Single substitutions in a minibinder against a NifU-like protein

The binder covers a largely helical surface, made of the target's N-terminal helix, a short stretch from mid-chain, and helical turns and a loop near the C-terminus. Charged side chains surround several nonpolar ones there. The target is the NIF system FeS cluster assembly NifU N-terminal domain-containing protein from Verrucomicrobiota, possibly a single domain of it. All structures and binding outcomes here are computed predictions, not measurements.

Target sequence: MTKDAYREILEFHAEHPQGSEPLEDHDCEGTYRSQKTGNHCSVRIKLADGAIERLSAEVKGSALARACASLMVSALVGVRMSEARKTALGVKSFLEAKDASDLPGELIVYRSILSFPERFDCALLAWRAFLESEGS

Starting binder, 94 residues: QSIFDVLKEILKELGKEAKKLGIPDADDFLFFFLLELLDYEDELKGMTVDEIADFAMDRFDEMLKQSDDISPETKKILRELFKEFLEEFKKEFQ

The predicted pose of the binder on its target:
């Protein structure tokens, strides 16, 4: 996948954010607020048989934060909760620890973000909210 | 053709120029600037061409300031290129 394709994926998610409307019915909820920027994300998860049936990420922040939340929603719907947590930890490690492992699917676009540490807070906002999720 | 679509075209041309000059990461920088402008699309619709140009230049300067991985020499080149393309933008709408 080329750098142009990475930008097209990010642009699509910024313009057509997936899962931006909060779920009316959910099994898990997580929130995260960045102390650096005050940006905020609320994640709601509806499970079916241990897999994520529906996922919402309501973001108060930048277009990049919304694009990355949309990427998360698209990547995690249909995934088992245990695997979704592994993916979330992988995204954090890719940026925070500079782990150069390939990320699955559309998440490969995080390669374009890796060179811009000032953007990591926005890029990880929704993933951090997801990792904070708990059963209600 | 919306004003935002014209700004996208300008940023794409600027990316081609930056790539031709061999400026590292300039195309990703310009793309993230485009993403920043998406937050202001509705506000931009209410602005004059001169106001849009001033707003865009201000946001571009702020983003250059925040980009520690870009040398001061490269920042100067990017800024000059962006100013030139903003003049082309103004002509498009005169």

The binder's second helix makes most of the initial contacts. Its D27 and D28 form salt bridges with target K3 and R7, its F31 lies against target R7, L10 and E11, and its F32 meets target S112, I113, F116 and R119. Further along, binder D39 engages target S62, A63 and R66. Each variant adds one substitution to the running best, which at first is the starting design.

The complex between the target and the S67I variant is predicted to be weaker than that of the running best. Binder S67, in a loop, only grazes target E118, whereas isoleucine rests against target F116. Binder M63 loses its contact with target R119, and the salt bridge to target K3 passes from binder D27 to D25. The new nonpolar contact may not repay these adjustments, and serine stays.

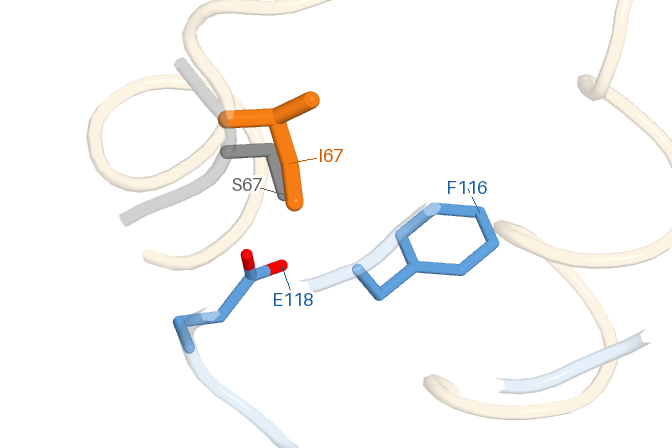
S67I near target F116 and E118, with the old side chain in gray, the new one in orange and target residues in blue. Throughout, dashed lines are the polar contacts of just the one model drawn; some don't hold up in repeat predictions, and the text doesn't count them.

D69K is likely neutral for binding, relative to the running best. The binder's loop aspartate lightly brushes target S115 and P117. Lysine lies against P117 but also brings its positive charge near target K98, so a small gain and a small repulsion may cancel. The substitution is not carried forward.

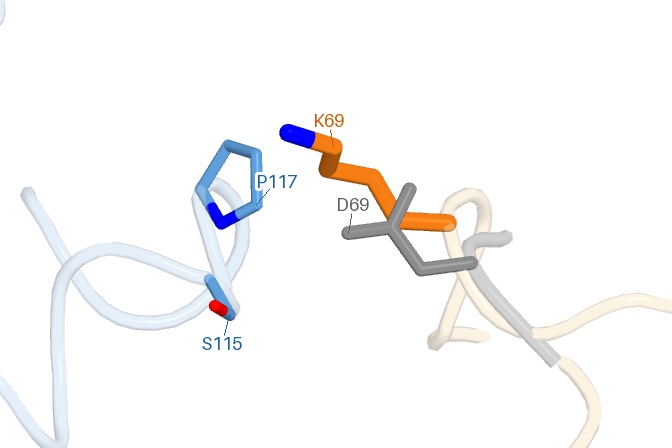
D69K with target S115 and P117.

The F4D variant is modelled as a worse binder than the running best. Neither side chain at this position in the binder's first helix keeps a steady contact with the target, although binder D25 again replaces D27 as the partner of target K3. The contacts do not readily explain the loss. Exchanging an aromatic ring for a charge could disturb the binder's own packing, and F4 is retained.

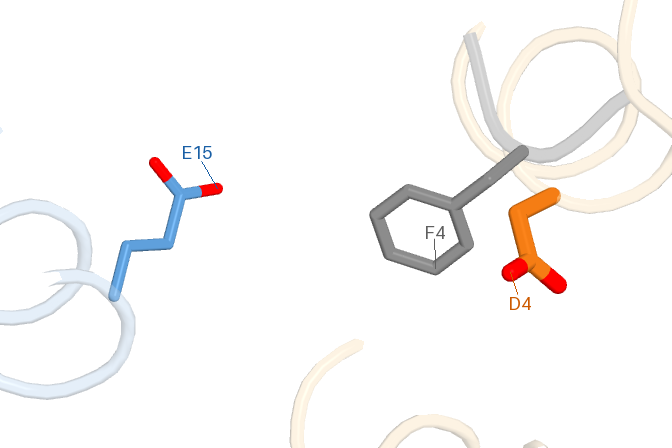
F4D with target E15.

Next to the running best, the D28H variant is expected to bind worse. Binder D28 pairs with target K3 and R7 and touches target F116. Histidine fits against K3, S112 and F116 but, being mostly uncharged, forms no salt bridge. Binder D27 also gives up K3 to D25 and nears the like-charged target D4, while binder D39 loses its pairing with target R66. Removing an acid from this basic patch is the likely cost, and D28 stays.

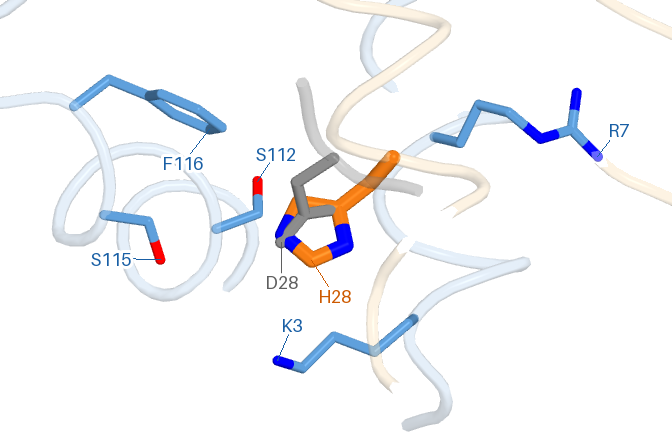
D28H with target K3, R7, S112, S115 and F116.

Predicted binding with F31W worsens. Phenylalanine in the binder's second helix spans target R7, L10 and E11, but tryptophan keeps only R7. Binder D27 gains a backbone hydrogen bond to R7, while binder D69 moves near the like-charged target E118. The larger ring appears unable to settle where phenylalanine sits and is not adopted.

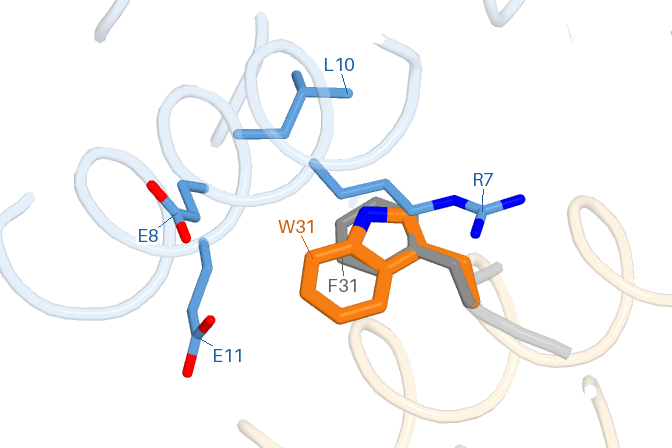
F31W with target R7, E8, L10 and E11.

For D68T, the prediction is that binding goes up. The binder's loop aspartate has no steady contact with the target, and threonine only skims target P117 and E118. Binder D27 even loses its salt bridge with target K3, so direct contacts explain little. Removing a negative charge near E118 may let the loop settle more closely. The variant becomes the running best, and in it binder S67 hydrogen-bonds to target E118 while binder D69 rests on target P117.

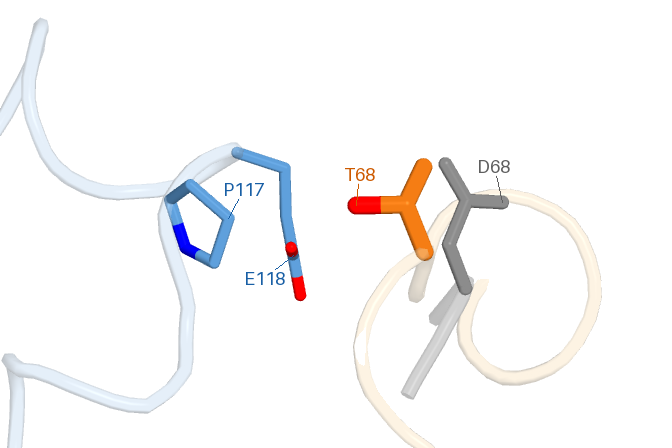
D68T with target P117 and E118.

The complex with the S67I variant, now built on D68T, is predicted to be far weaker than that of the running best. Isoleucine again lies against target F116, but this time it replaces a serine that hydrogen-bonds to target E118. The loss of that bond could explain the larger penalty. It cannot be the whole reason, since isoleucine also fared poorly before the bond existed. Serine is kept.

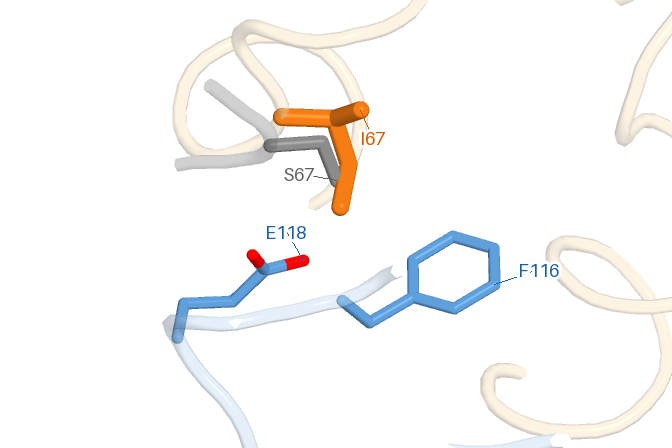
S67I in the D68T background, with target F116 and E118.

F29D is likely to be strongly detrimental to binding, relative to the running best. Both side chains, in the binder's second helix, touch target F116, but a carboxylate is a poor partner for an aromatic face. Binder M63, S67 and D69 also lose their respective contacts with target R119, E118 and P117. This suggests that F29 supports the whole neighboring part of the interface, and it remains in place.

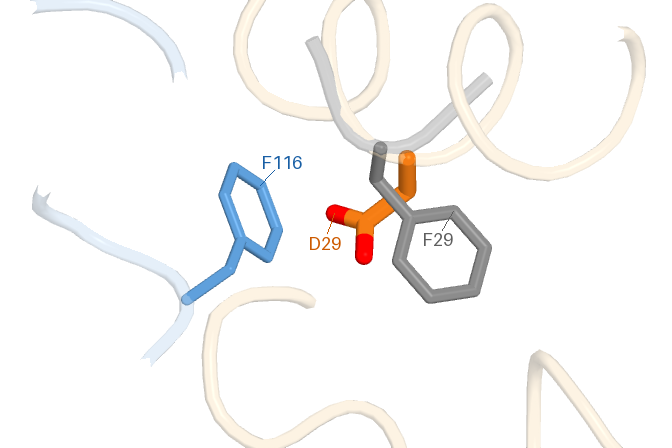
F29D with target F116.

The D69K variant, made with T68 present, is modelled as a worse binder than the running best. Binder D69 now sits against target P117, whereas lysine turns to touch and hydrogen-bond with target S115. The bond between binder S67 and target E118 disappears. A substitution that was neutral earlier may be costly here because the loop now has an arrangement to lose. D69 stays.

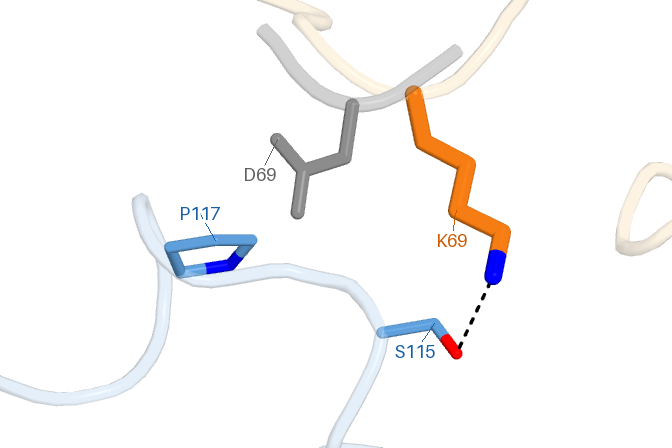
D69K in the D68T background, with target S115 and P117.

Next to the running best, the D39L variant is expected to bind less well. Binder D39, late in the second helix, touches target S62 and A63, hydrogen-bonds to the A63 backbone and pairs with target R66. Leucine contacts A63 and R66 but can make neither polar interaction. Binder D27 regains target K3, yet binder F29 slips off target F116 and binder F31 off target E11. The aspartate probably anchors this end of the helix and is retained.

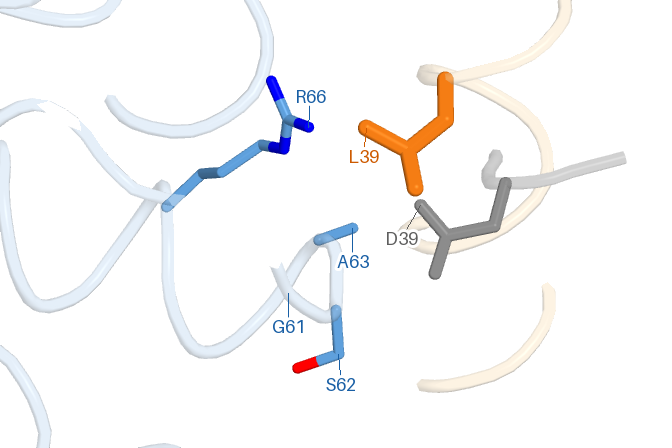
D39L with target G61, S62, A63 and R66.

Computed binding with I70L declines. Binder I70, in the loop, leans on target F116, while leucine makes no lasting contact with the target. The hydrogen bond from binder S67 to target E118 is lost as well. The two side chains are equally large and differ in their branching, so shape seems to matter here beyond hydrophobicity. Isoleucine is kept.

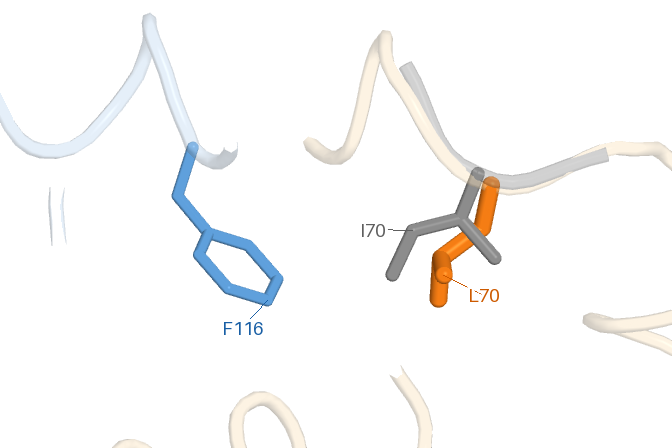
I70L with target F116.

For F31Y, the prediction is that binding goes down. Like tryptophan, tyrosine keeps target R7 but leaves target L10 and E11, and no other contact changes. Both replacements add bulk and a polar group to the ring, which suggests that this site has little tolerance for such additions. Binder F31 stays.

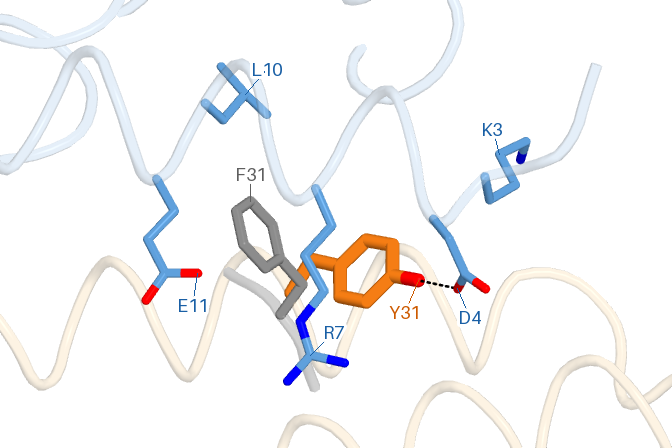
F31Y with target K3, D4, R7, L10 and E11.

The complex with the F32L variant is predicted to be tighter than that of the running best. Binder F32, in the second helix, touches target L64, S112, I113, F116 and R119, and leucine keeps only L64 and F116. Meanwhile, binder D28 gains a hydrogen bond to target S112. The smaller side chain may relieve crowding and let the helix seat better, despite touching less of the target. The running best becomes D68T+F32L.

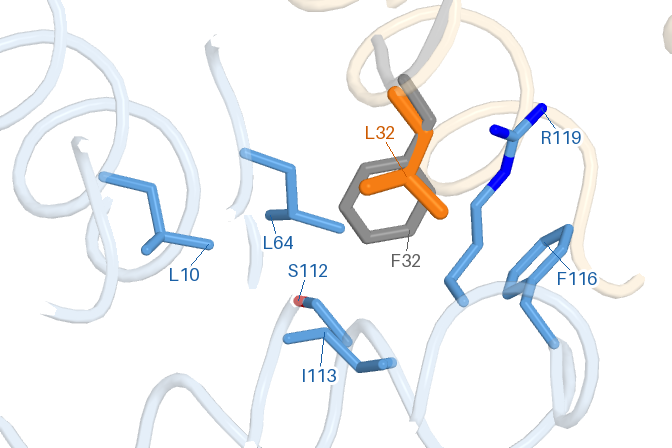
F32L with target L10, L64, S112, I113, F116 and R119.

D27E is likely neutral for binding, relative to the running best. Either acid at this binder position lies along target R7 and forms a salt bridge with it. The longer glutamate also approaches the like-charged target D4, while binder K8 gains a salt bridge with target E11. These effects may offset each other, and aspartate is retained.

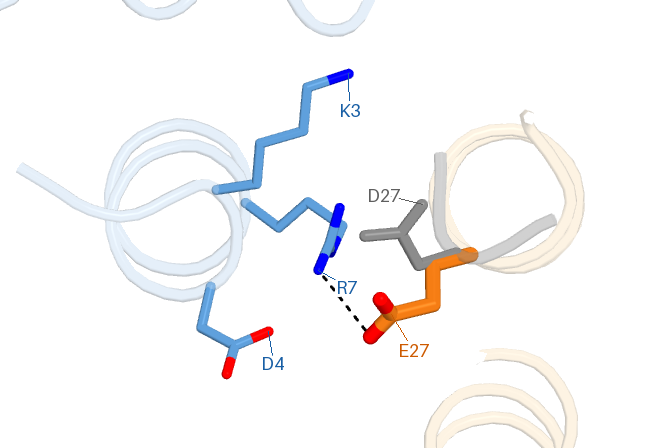
D27E with target K3, D4 and R7.

The K19E variant is modelled as a better binder than the running best. This first-helix substitution trades a salt bridge with target D4 for a like-charge approach to the same residue, which alone should be unfavorable. Elsewhere, however, binder F31 gains contact with target S112, and binder L34 and L35 settle against target E11. Releasing the salt bridge may allow the second helix to fit more closely, though the local contacts do not explain the gain. The running best becomes D68T+F32L+K19E.

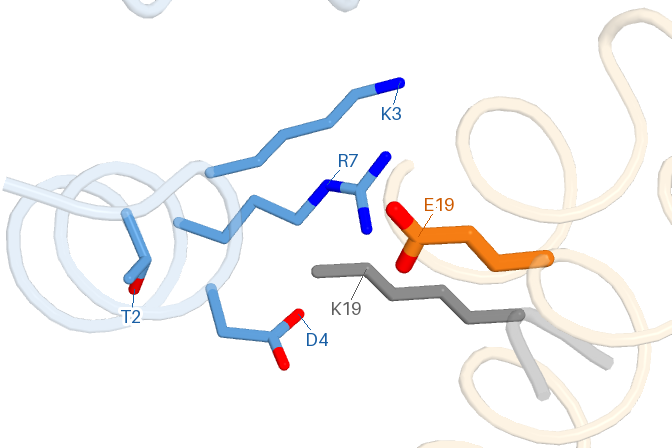
K19E with target T2, K3, D4 and R7.

Next to this running best, the S67I variant is expected to bind worse. Isoleucine touches target F116 and E118 but gives up the serine's hydrogen bond to E118. Binder T68 takes over hydrogen bonding to that glutamate, yet binder F31 loses target S112 and binder L35 loses target E11. Across the backgrounds tried, the bulkier residue seems to unsettle the fit, and serine is again kept.

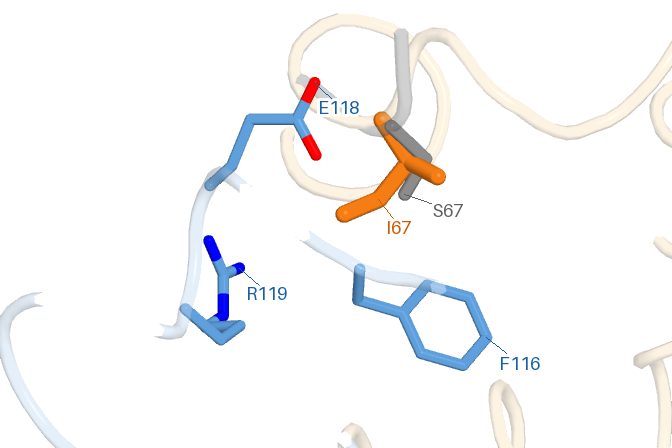
S67I in the D68T+F32L+K19E background, with target F116, E118 and R119.

Predicted binding with D28P worsens sharply. Proline stays against target S112 and F116 but loses the aspartate's salt bridges with target K3 and R7 and its hydrogen bond to S112. Binder D27 also parts from K3, and binder K12 from target E11. As with histidine, the missing charge is a likely cause, and proline may additionally distort the binder's helix. D28 is retained.

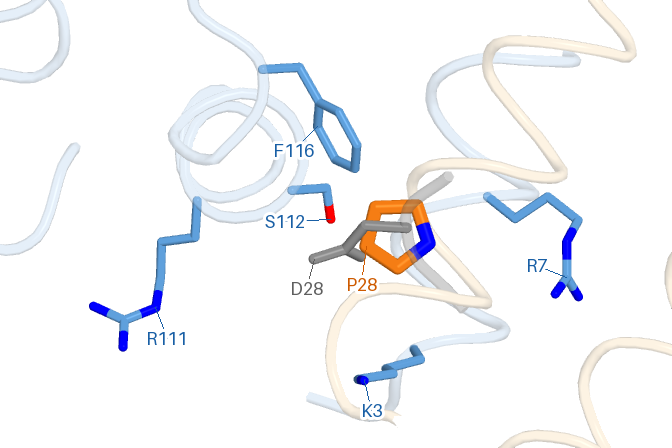
D28P with target K3, R7, R111, S112 and F116.

The best design overall is D68T+F32L+K19E. It is predicted to bind far better than the starting design, and its interface is modelled with confidence.

Final sequence: QSIFDVLKEILKELGKEAEKLGIPDADDFLFLFLLELLDYEDELKGMTVDEIADFAMDRFDEMLKQSTDISPETKKILRELFKEFLEEFKKEFQ

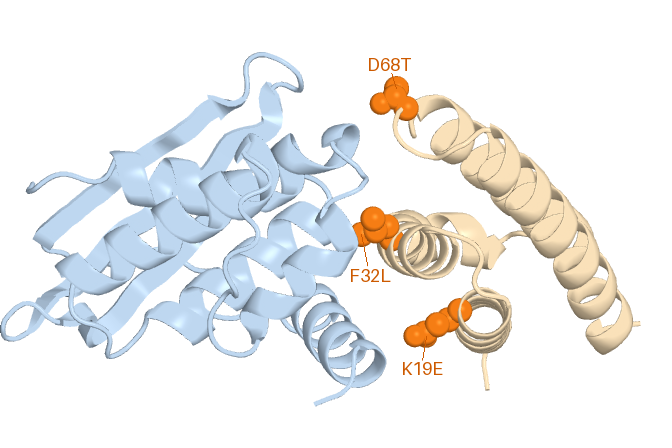
The final complex, with the target in pale blue, the binder in pale orange and the side chains that differ from the start as orange spheres.

Against this target, the predictions favor a binder whose second helix carries acids on either side of a nonpolar center. Aspartate at binder position 28 serves target K3, R7 and S112, and aspartate at 39 serves target R66 and the A63 backbone. Position 27 accepts either acid. Between them, the preferred residues are phenylalanine at 31, against target R7 and L10, and phenylalanine at 29 and leucine at 32, both against target F116. Binder I70 completes the nonpolar group around F116.

In the binder's loop, the predictions favor a small serine at 67 that can hydrogen-bond to target E118, threonine over aspartate at 68, and aspartate over lysine at 69 once T68 is present. In the first helix, they favor keeping F4 and placing glutamate at 19, for reasons that remain uncertain. The changes to avoid are removing the acids at 28 or 39, putting an acid at 29, enlarging the ring at 31, and introducing isoleucine at 67 or leucine at 70. An added contact or salt bridge is not enough to raise predicted binding, and each is best judged by its effect on the rest of the interface.